# Nanobody replacements at the surface of a GDSL-like lipase

The target was a GDSL-like lipase/acylhydrolase family protein from Marinirhabdus gelatinilytica.

Target sequence: MHKLDSKIWDKMILQENGQHAFENPREALASFNTYKAYFEGKPTQVYIFMTWAYEGHPEMTGALDSLYTQAAMENGLTKLPVGLGWRDVMATNPPFELLSADGVHPSMHGTYFSAAMLFEMISGQVVTNNPYTTPLNEEDAEVLKEFAHQAVLEHFN

Starting nanobody, numbered sequentially rather than by an antibody scheme: EVQLVESGGGLVQTGGSLRLSCTASGSDANLFAAGWYRQVPGTQYELVAGILESGVAYYEDSVKGRFTISRDNAKNTLYLQMNSLKPEDTGMYYCAGYSSSTRKKSWGQGTQVTVSS

Predicted starting complex, target first:
């Protein structure tokens, strides 16, 4: 049995560094084009992970959305609009923060929210039916699952 | 396209209660997220309480246990029951709603709450 060829993935999620994608959109698009060529003709479902705006930079959401929409259209890829869901949550000024103290990386709430969106988009299962809340308290987890479900309904497809 | 109208503010003594109401009208008045925000003079707006279309509610820590948010989706109306009021609760209270489909947040005109000692 030969193991050197690696396995064929059923699903693949591609992500660019959020700051690099925002500052260098042509390079980010070129990178996605390279991955498209590798997966062309393969049965792998390929997704691209749209990230979120940094603290103090709400304009990043629109720019990243435009970039990832273009990358998806040009390469036949599926956009995972996680950053749009983040905008939905942050627009309501909730009593928890999606960003950690550095204003760039997710907090535990931001990680949970992103995972909730990914769960629904990738598995096809409605995330509000999933009882998993750890490490968040149940109240915060319930709120974030509702936002994630709504964001998938409004932004995914 | 959504218009929000608050009512129920007023002057009340410490320990008293008020109930705020907010009615949404216009196209797309069924908002995914709605809430009450307050502004104390010289400060930024802060969330007091929020509620989702499903009825799931969340609160700022300083009001938890004293305030209760609720909504009646059939009437497009949001309520805030404010009990055990403190002078620190004094401020202009705004109703706001968020539509994820249009990505727009709509604000009411505000209603004044004044808690005297």
């Amino acid at each position: 049995m030969h193991k050197l060829d690696s396995k064929i993935w059923d699903k693949m999620i591609l992500q660019e560094n959020g700051q690099h994608a925002f500052e260098n959109p042509r390079e980010a698009l070129a990178s996605f084009n390279t991955y498209k060529a590798y997966f062309e003709g393969k049965p792998t479902q390929v997704y691209i992970f749209m990230t979120w705006a940094y603290e103090g930079h709400p304009e990043m959401t629109g720019a990243l959305d435009s970039l990832y929409t273009q990358a998806a259209m040009e390469n036949g890829l599926t956009k995972l609009p996680v950053g749009l869901g983040w905008r939905d949550v942050m627009a309501t000024n909730p009593p928890f923060e999606l960003l950690s103290a550095d204003g760039v990386h997710p907090s535990m709430h931001g990680t949970y929210f992103s995972a909730a969106m990914l769960f629904e988009m990738i598995s096809g299962q409605v995330v509000t039916n999933n009882p998993y809340t750890t490490p968040l308290n149940e109240e915060d987890a319930e709120v974030l699952k509702e936002f994630a479900h709504q964001a998938v309904l409004e932004h995914f497809n | 396209e959504v218009q929000l109208v608050e009512s129920g503010g007023g002057l009340v003594q410490t320990g008293g209660s008020l109930r705020l109401s907010c009615t949404a009208s216009g196209s797309d008045a069924n908002l995914f997220a709605a809430g009450w925000y307050r502004q104390v003079p010289g400060t930024q707006y802060e969330l007091v309480a929020g509620i989702l279309e499903s009825g799931v509610a969340y609160y700022e820590d300083s009001v938890k246990g004293r305030f209760t948010i609720s909504r009646d989706n059939a009437k497009n109306t949001l309520y805030l029951q404010m009990n055990s009021l403190k002078p620190e609760d004094t401020g202009m209270y705004y109703c706001a709603g968020y539509s994820s489909s249009t990505r727009k947040k709509s604000w009411g005109q505000g209603t004044q709450v004044t808690v005297s000692s």

All structures and effects on binding came from computational prediction and should be read as plausible estimates, not measurements.

## CDR2 and CDR3

The first candidate changed binder Leu52 to Phe, Tyr58 to Asp and Ser101 to Gln. In CDR2, Leu52 had rested on target Glu146 and Phe147, and Tyr58 on target Pro94, Pro95 and Val143, while Ser101 in CDR3 grazed target Glu154. The combination was predicted to be highly damaging, and no reliable binding mode emerged. Placing a carboxylate against a nonpolar patch was one plausible cause, although no replacement was isolated.

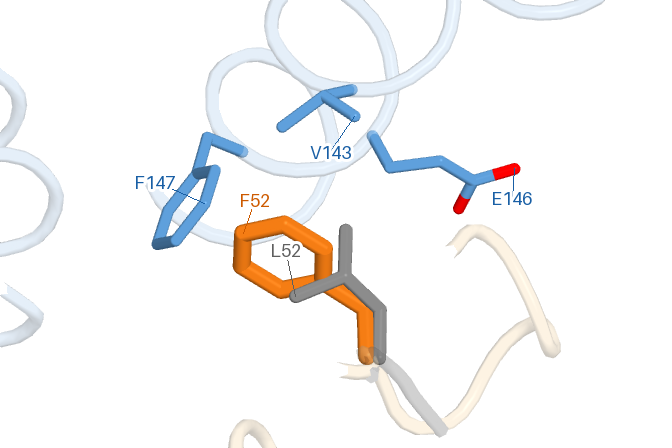
Leu52 to Phe, overlaid on the earlier pose, with the old side chain gray, the new one orange and target Val143, Glu146 and Phe147 blue. Only one of the repeated predictions is pictured each time, with dashes for its possible hydrogen bonds; some don't hold up in repeat predictions, and the text doesn't count them.

Binder Thr102, a CDR3 residue without a persistent target contact, was changed to Leu. This candidate ranked worse. Leucine made no lasting contact either, and binder Tyr58 lost its packing on target Pro94, an indirect change that the local contacts did not explain.

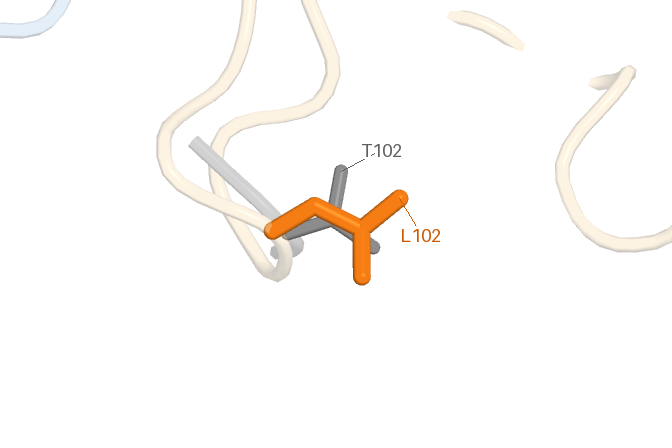
Thr102 to Leu, with no target residue near enough to draw.

The replacement of binder Tyr98 with Met altered a CDR3 residue that hydrogen-bonded to target Asp88 and lay against Asp88, Ala91 and Thr92. Predicted affinity was much lower. The nanobody could not be placed with confidence, suggesting that it depended on the ring, the hydroxyl or both.

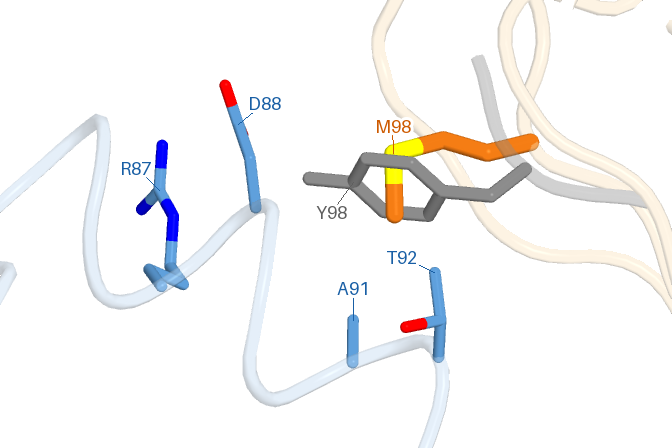
Tyr98 to Met beside target Arg87, Asp88, Ala91 and Thr92.

The next candidate combined binder Glu53 to Arg, Ser100 to Ala and Ser101 to Arg. Glu53 in CDR2 had no stable partner, Ser100 hydrogen-bonded to target Gln150, and Ser101 brushed target Glu154. The set was predicted to improve binding and became the working design. The Arg53 backbone now bonded to Gln150, Ala100 packed against Glu154, and Arg101 remained peripheral. Binder Phe32 also gained contacts with target Asp88, Gln150 and Ala151. More positive charge may have suited this acidic surface, but no single replacement could be credited.

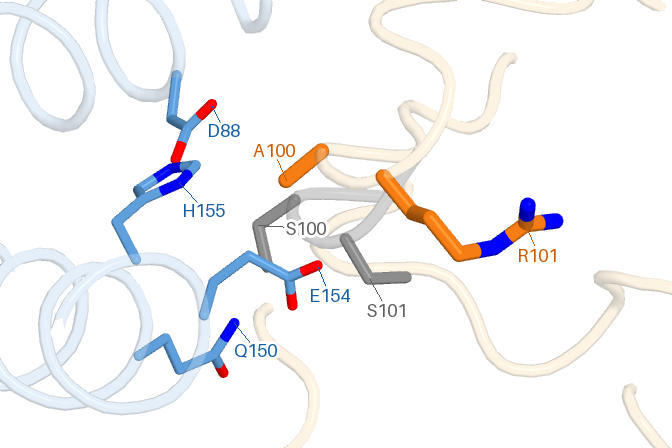
Ser100 to Ala and Ser101 to Arg near target Asp88, Gln150, Glu154 and His155.

Binder Ser54 to Arg, Tyr59 to Val and Arg103 to Leu followed together. Ser54 had hydrogen-bonded to target Glu146, Tyr59 had skimmed target Pro95, and Arg103 had lain against target Arg87. The candidate ranked far worse. It docked differently, with Arg54 on target Phe22, Leu103 on target Gln19 and Tyr54, and Val59 unengaged. A long side chain in place of the small serine may have disturbed the original fit.

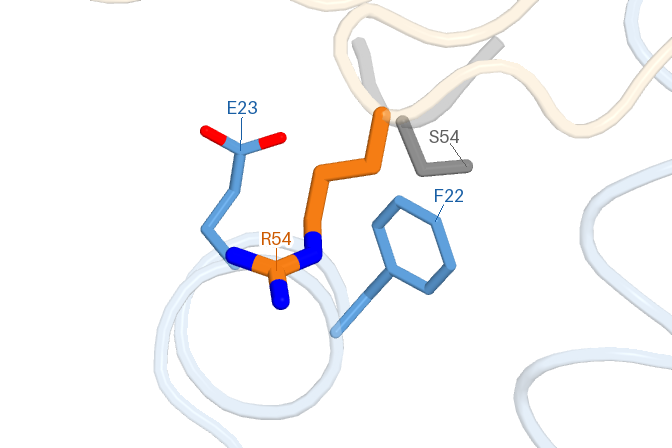
Ser54 to Arg near target Phe22 and Glu23, with the earlier binder overlaid on the new pose.

## CDR1 and the contacts around target Arg87

Binder Phe32 in CDR1 was changed to Tyr. It had nestled among target Asp88, Phe147, Gln150 and Ala151, with its backbone bonded to Gln150. The replacement was computed to be strongly unfavorable. Tyr32 hydrogen-bonded to the backbone of Phe147, but the backbone bonds from binder residues 32 and 53 to Gln150 disappeared. Accommodating the hydroxyl probably shifted both loops.

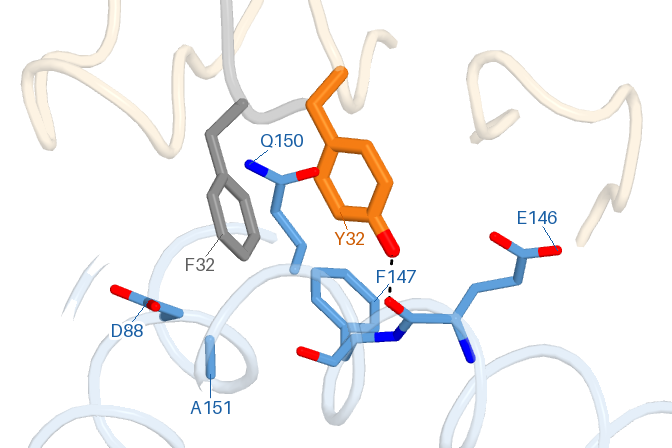
Phe32 to Tyr among target Asp88, Phe147, Gln150 and Ala151.

Binder Arg103 in CDR3, whose positive charge sat close to that of target Arg87, was changed to Asp. This was predicted to be advantageous and was carried into the working design. Asp103 formed a salt bridge with Arg87. Binder Ala33, Tyr37 and Tyr58 gained contacts with target Thr92 or Asn93, although Leu47 left the target prolines. Relief of charge repulsion, perhaps aided by the new attraction, was the likely reason.

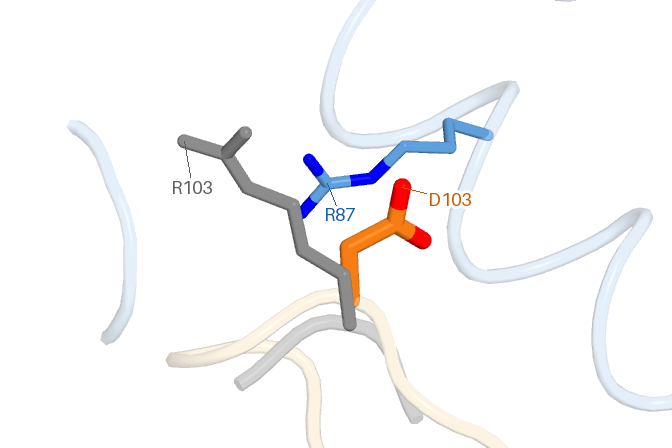
Arg103 to Asp opposite target Arg87.

Binder Tyr98 to Met was tried again in this background, where the tyrosine hydrogen-bonded to both target Arg87 and Asp88 and lay along their helix. It was predicted to impair binding severely. Methionine retained only the packing against target Ala91, and hydrogen bonds from binder Phe32 and Tyr37 were lost. A flexible nonpolar chain apparently could not substitute for a flat ring with a polar tip.

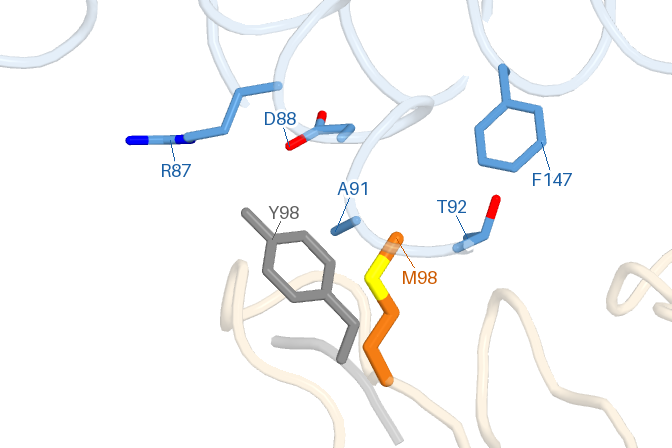
Tyr98 to Met with target Arg87, Asp88, Ala91, Thr92 and Phe147.

## Aromatic residues across the loops

Another candidate changed binder Phe32 to Arg, Tyr58 to Val and Arg101 to Ser. Phe32 had contacted target Asp88, Phe147 and Gln150, Tyr58 had spanned target Thr92 and the nonpolar patch around Pro94, and Arg101 scarcely reached target Glu154. Predicted affinity fell sharply, and no dependable complex was obtained. Loss of the rings seemed a likelier cause than loss of the peripheral arginine.

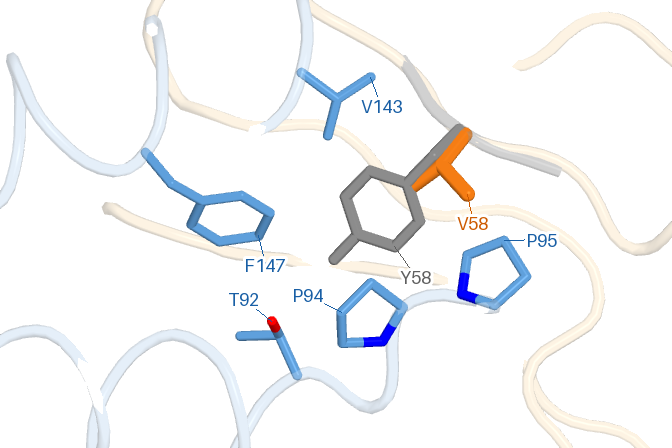
Tyr58 to Val, overlaid on the earlier pose, near target Thr92, Pro94, Pro95, Val143 and Phe147.

Binder Tyr58 alone was then changed to Asn. The tyrosine had hydrogen-bonded to target Thr92 and covered target Pro94, Pro95, Val143 and Phe147. This candidate ranked far worse. Asn58 touched only Val143, and was presumably too short and polar to cover the patch or reach Thr92.

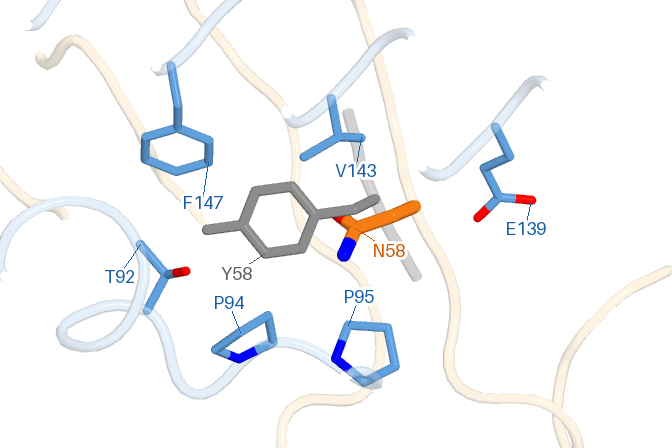
Tyr58 to Asn facing target Thr92, Pro94, Pro95, Val143 and Phe147.

Binder Phe32 to Gln, Tyr59 to Leu and Tyr98 to Ile were introduced together. Phe32 and Tyr98 had both packed on target Asp88, reaching on to Phe147 and Thr92 respectively, whereas Tyr59 lay at the edge of target Pro95. The result was computed to be highly unfavorable. No convincing pose remained, plausibly because neither Gln32 nor Ile98 offered a broad aromatic face.

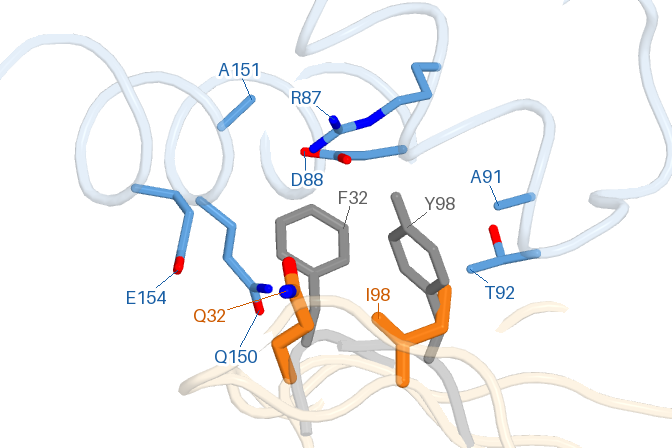
Phe32 to Gln and Tyr98 to Ile, overlaid on the earlier pose, near target Arg87, Asp88, Thr92 and Gln150.

The same binder residues, starting from the same contacts, were next changed as Phe32 to Trp, Tyr59 to His and Tyr98 to Glu. This was predicted to be very damaging. The nanobody adopted another pose, with Trp32 and Glu98 against the target's Ser100, Glu98 bonded to the backbone of target Ala101, and His59 free. Extra bulk at position 32 and an acid facing target Asp88 could each have disfavored the original site.

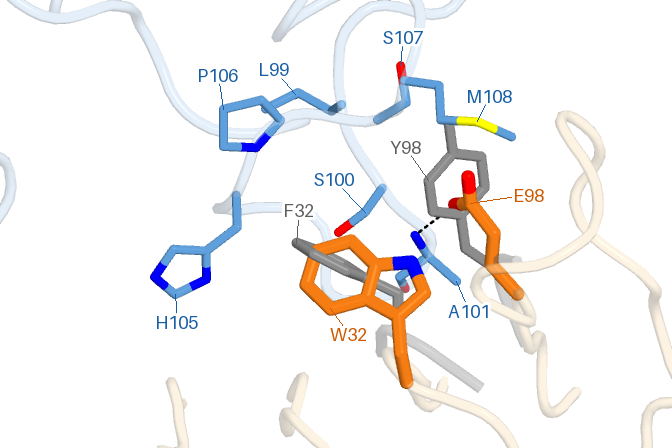
Tyr98 to Glu and Phe32 to Trp near target Ser100 and Ala101, with the earlier binder overlaid on the new pose.

## Along the target helices

One candidate combined binder Ala29 to Leu, Ala100 to Ser and Asp103 to Gly. Ala29 in CDR1 had no regular partner, Ala100 touched target Glu154 and bonded through its backbone to target Arg87, and Asp103 held the salt bridge. The set was predicted to be tolerated, with no clear gain, and was not retained. Leu29 stayed free, Ser100 kept the backbone bond and hydrogen-bonded to Glu154, and Gly103 hardly met Arg87. The salt bridge appeared dispensable, though the serine might have compensated.

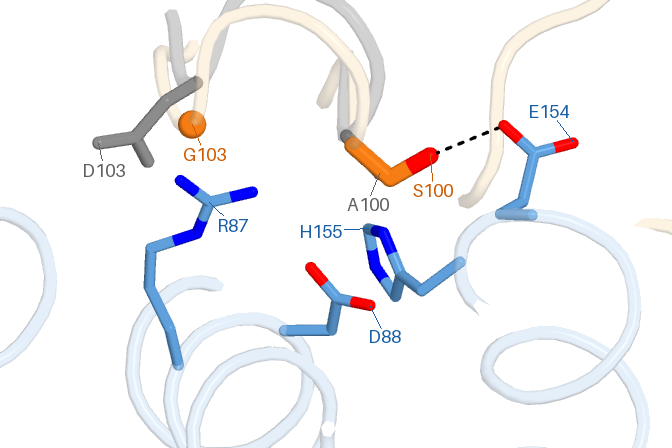
Ala100 to Ser and Asp103 to Gly near target Arg87, Asp88, Glu154 and His155.

Binder Arg101, in marginal contact with target Glu154, was changed to Thr. Predicted affinity was essentially unchanged, and the working design kept arginine. Thr101 bonded to Glu154 through its backbone and side chain, but binder contacts with target Thr92 and Asn93 were lost, possibly offsetting the gain.

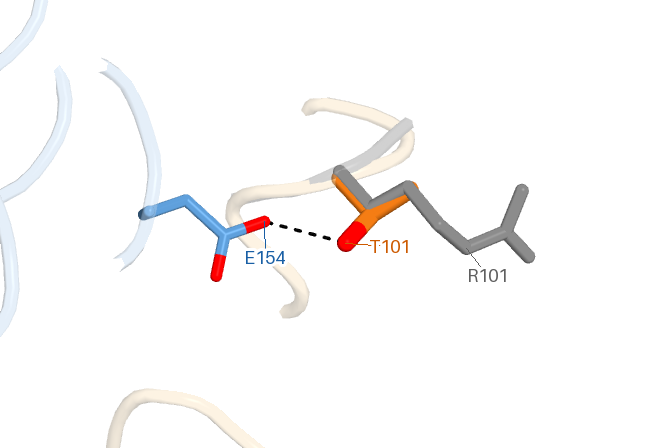
Arg101 to Thr beside target Glu154.

Binder Leu52, which lay across target Glu146, Phe147 and Gln150, was changed to Gly. The replacement was predicted to impair binding greatly, and the complex could not be modelled reliably. Removing the side chain probably left a gap over Phe147 and may have loosened CDR2.

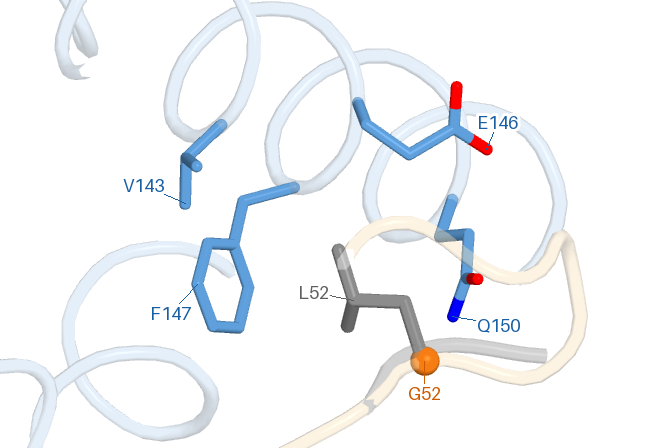
Leu52 to Gly, overlaid on the earlier pose, with target Val143, Glu146, Phe147 and Gln150.

Binder Phe32 to Tyr was repeated with Asp103 present, the original ring resting on target Asp88, Phe147 and Gln150. It again ranked far worse. Tyr32 kept those neighbors, reached target Glu154 and bonded to the Phe147 backbone, yet binder residues 32 and 53 once more lost their backbone bonds to Gln150. The recurrence suggested that the hydroxyl fitted only at the expense of nearby geometry.

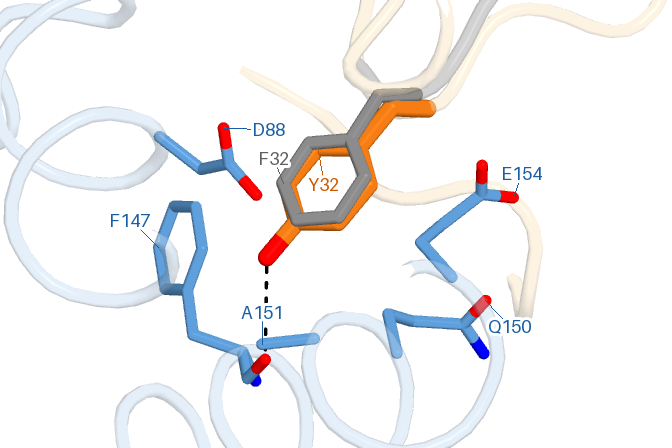
Phe32 to Tyr with target Asp88, Phe147, Gln150, Ala151 and Glu154.

Binder Phe32 to His placed a different ring among the same target neighbors. Predicted affinity was lower, though the drop was smaller than with tyrosine. His32 contacted only target Gln150, and binder Tyr37 parted from target Asn93. The smaller, more polar ring likely filled the site less well.

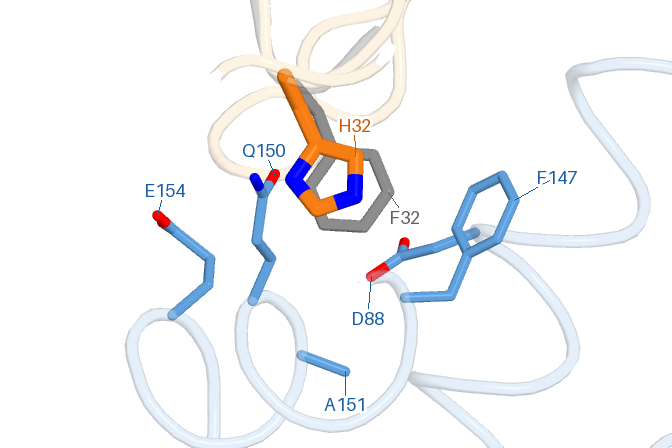
Phe32 to His near target Asp88, Phe147 and Gln150.

Binder Asp103, salt-bridged to target Arg87, was changed to Asn. The candidate ranked about the same, and aspartate was kept. Asn103 still packed against Arg87 without the ion pair. Together with the glycine candidate, this implied that the earlier gain came mainly from removing arginine.

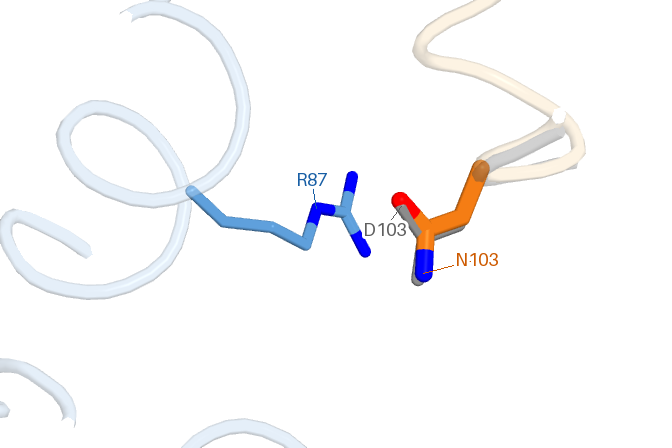
Asp103 to Asn beside target Arg87.

## The interface as a whole

The best design carried Glu53 to Arg, Ser100 to Ala, Ser101 to Arg and Arg103 to Asp. It ranked far better than the starting nanobody, and its interface was predicted with confidence.

Final sequence: EVQLVESGGGLVQTGGSLRLSCTASGSDANLFAAGWYRQVPGTQYELVAGILRSGVAYYEDSVKGRFTISRDNAKNTLYLQMNSLKPEDTGMYYCAGYSARTDKKSWGQGTQVTVSS

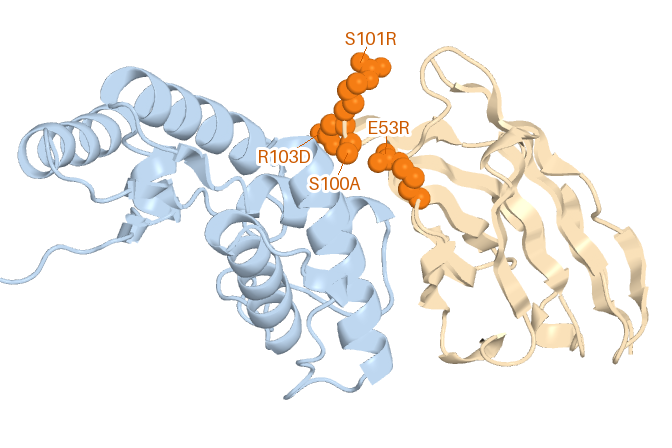
The final complex, with the target pale blue, the binder pale orange and side chains that differ from the start as orange spheres.

The predictions favored a binder built around Phe32, Leu52, Tyr58 and Tyr98. Position 32 suited a plain nonpolar ring between target Asp88 and Phe147, and position 52 an aliphatic side chain over Phe147. Tyrosines supplied both packing and hydrogen bonds, with position 58 at the target's proline patch and Thr92, and position 98 at its Arg87 and Asp88. Binder framework residues Tyr37, Lys64 and Lys105 added polar contacts but were never varied.

At the rim, the predictions favored an acidic or small neutral residue at binder position 103 and allowed some variety at 100 and 101. Arg53, salt-bridged to target Glu154 in the final model, was supported only as part of a combined change. The predictions argued against positive charge facing target Arg87, leucine at binder position 102, shrinking the central side chains, and adding a hydroxyl to Phe32, even though it offered a new hydrogen bond.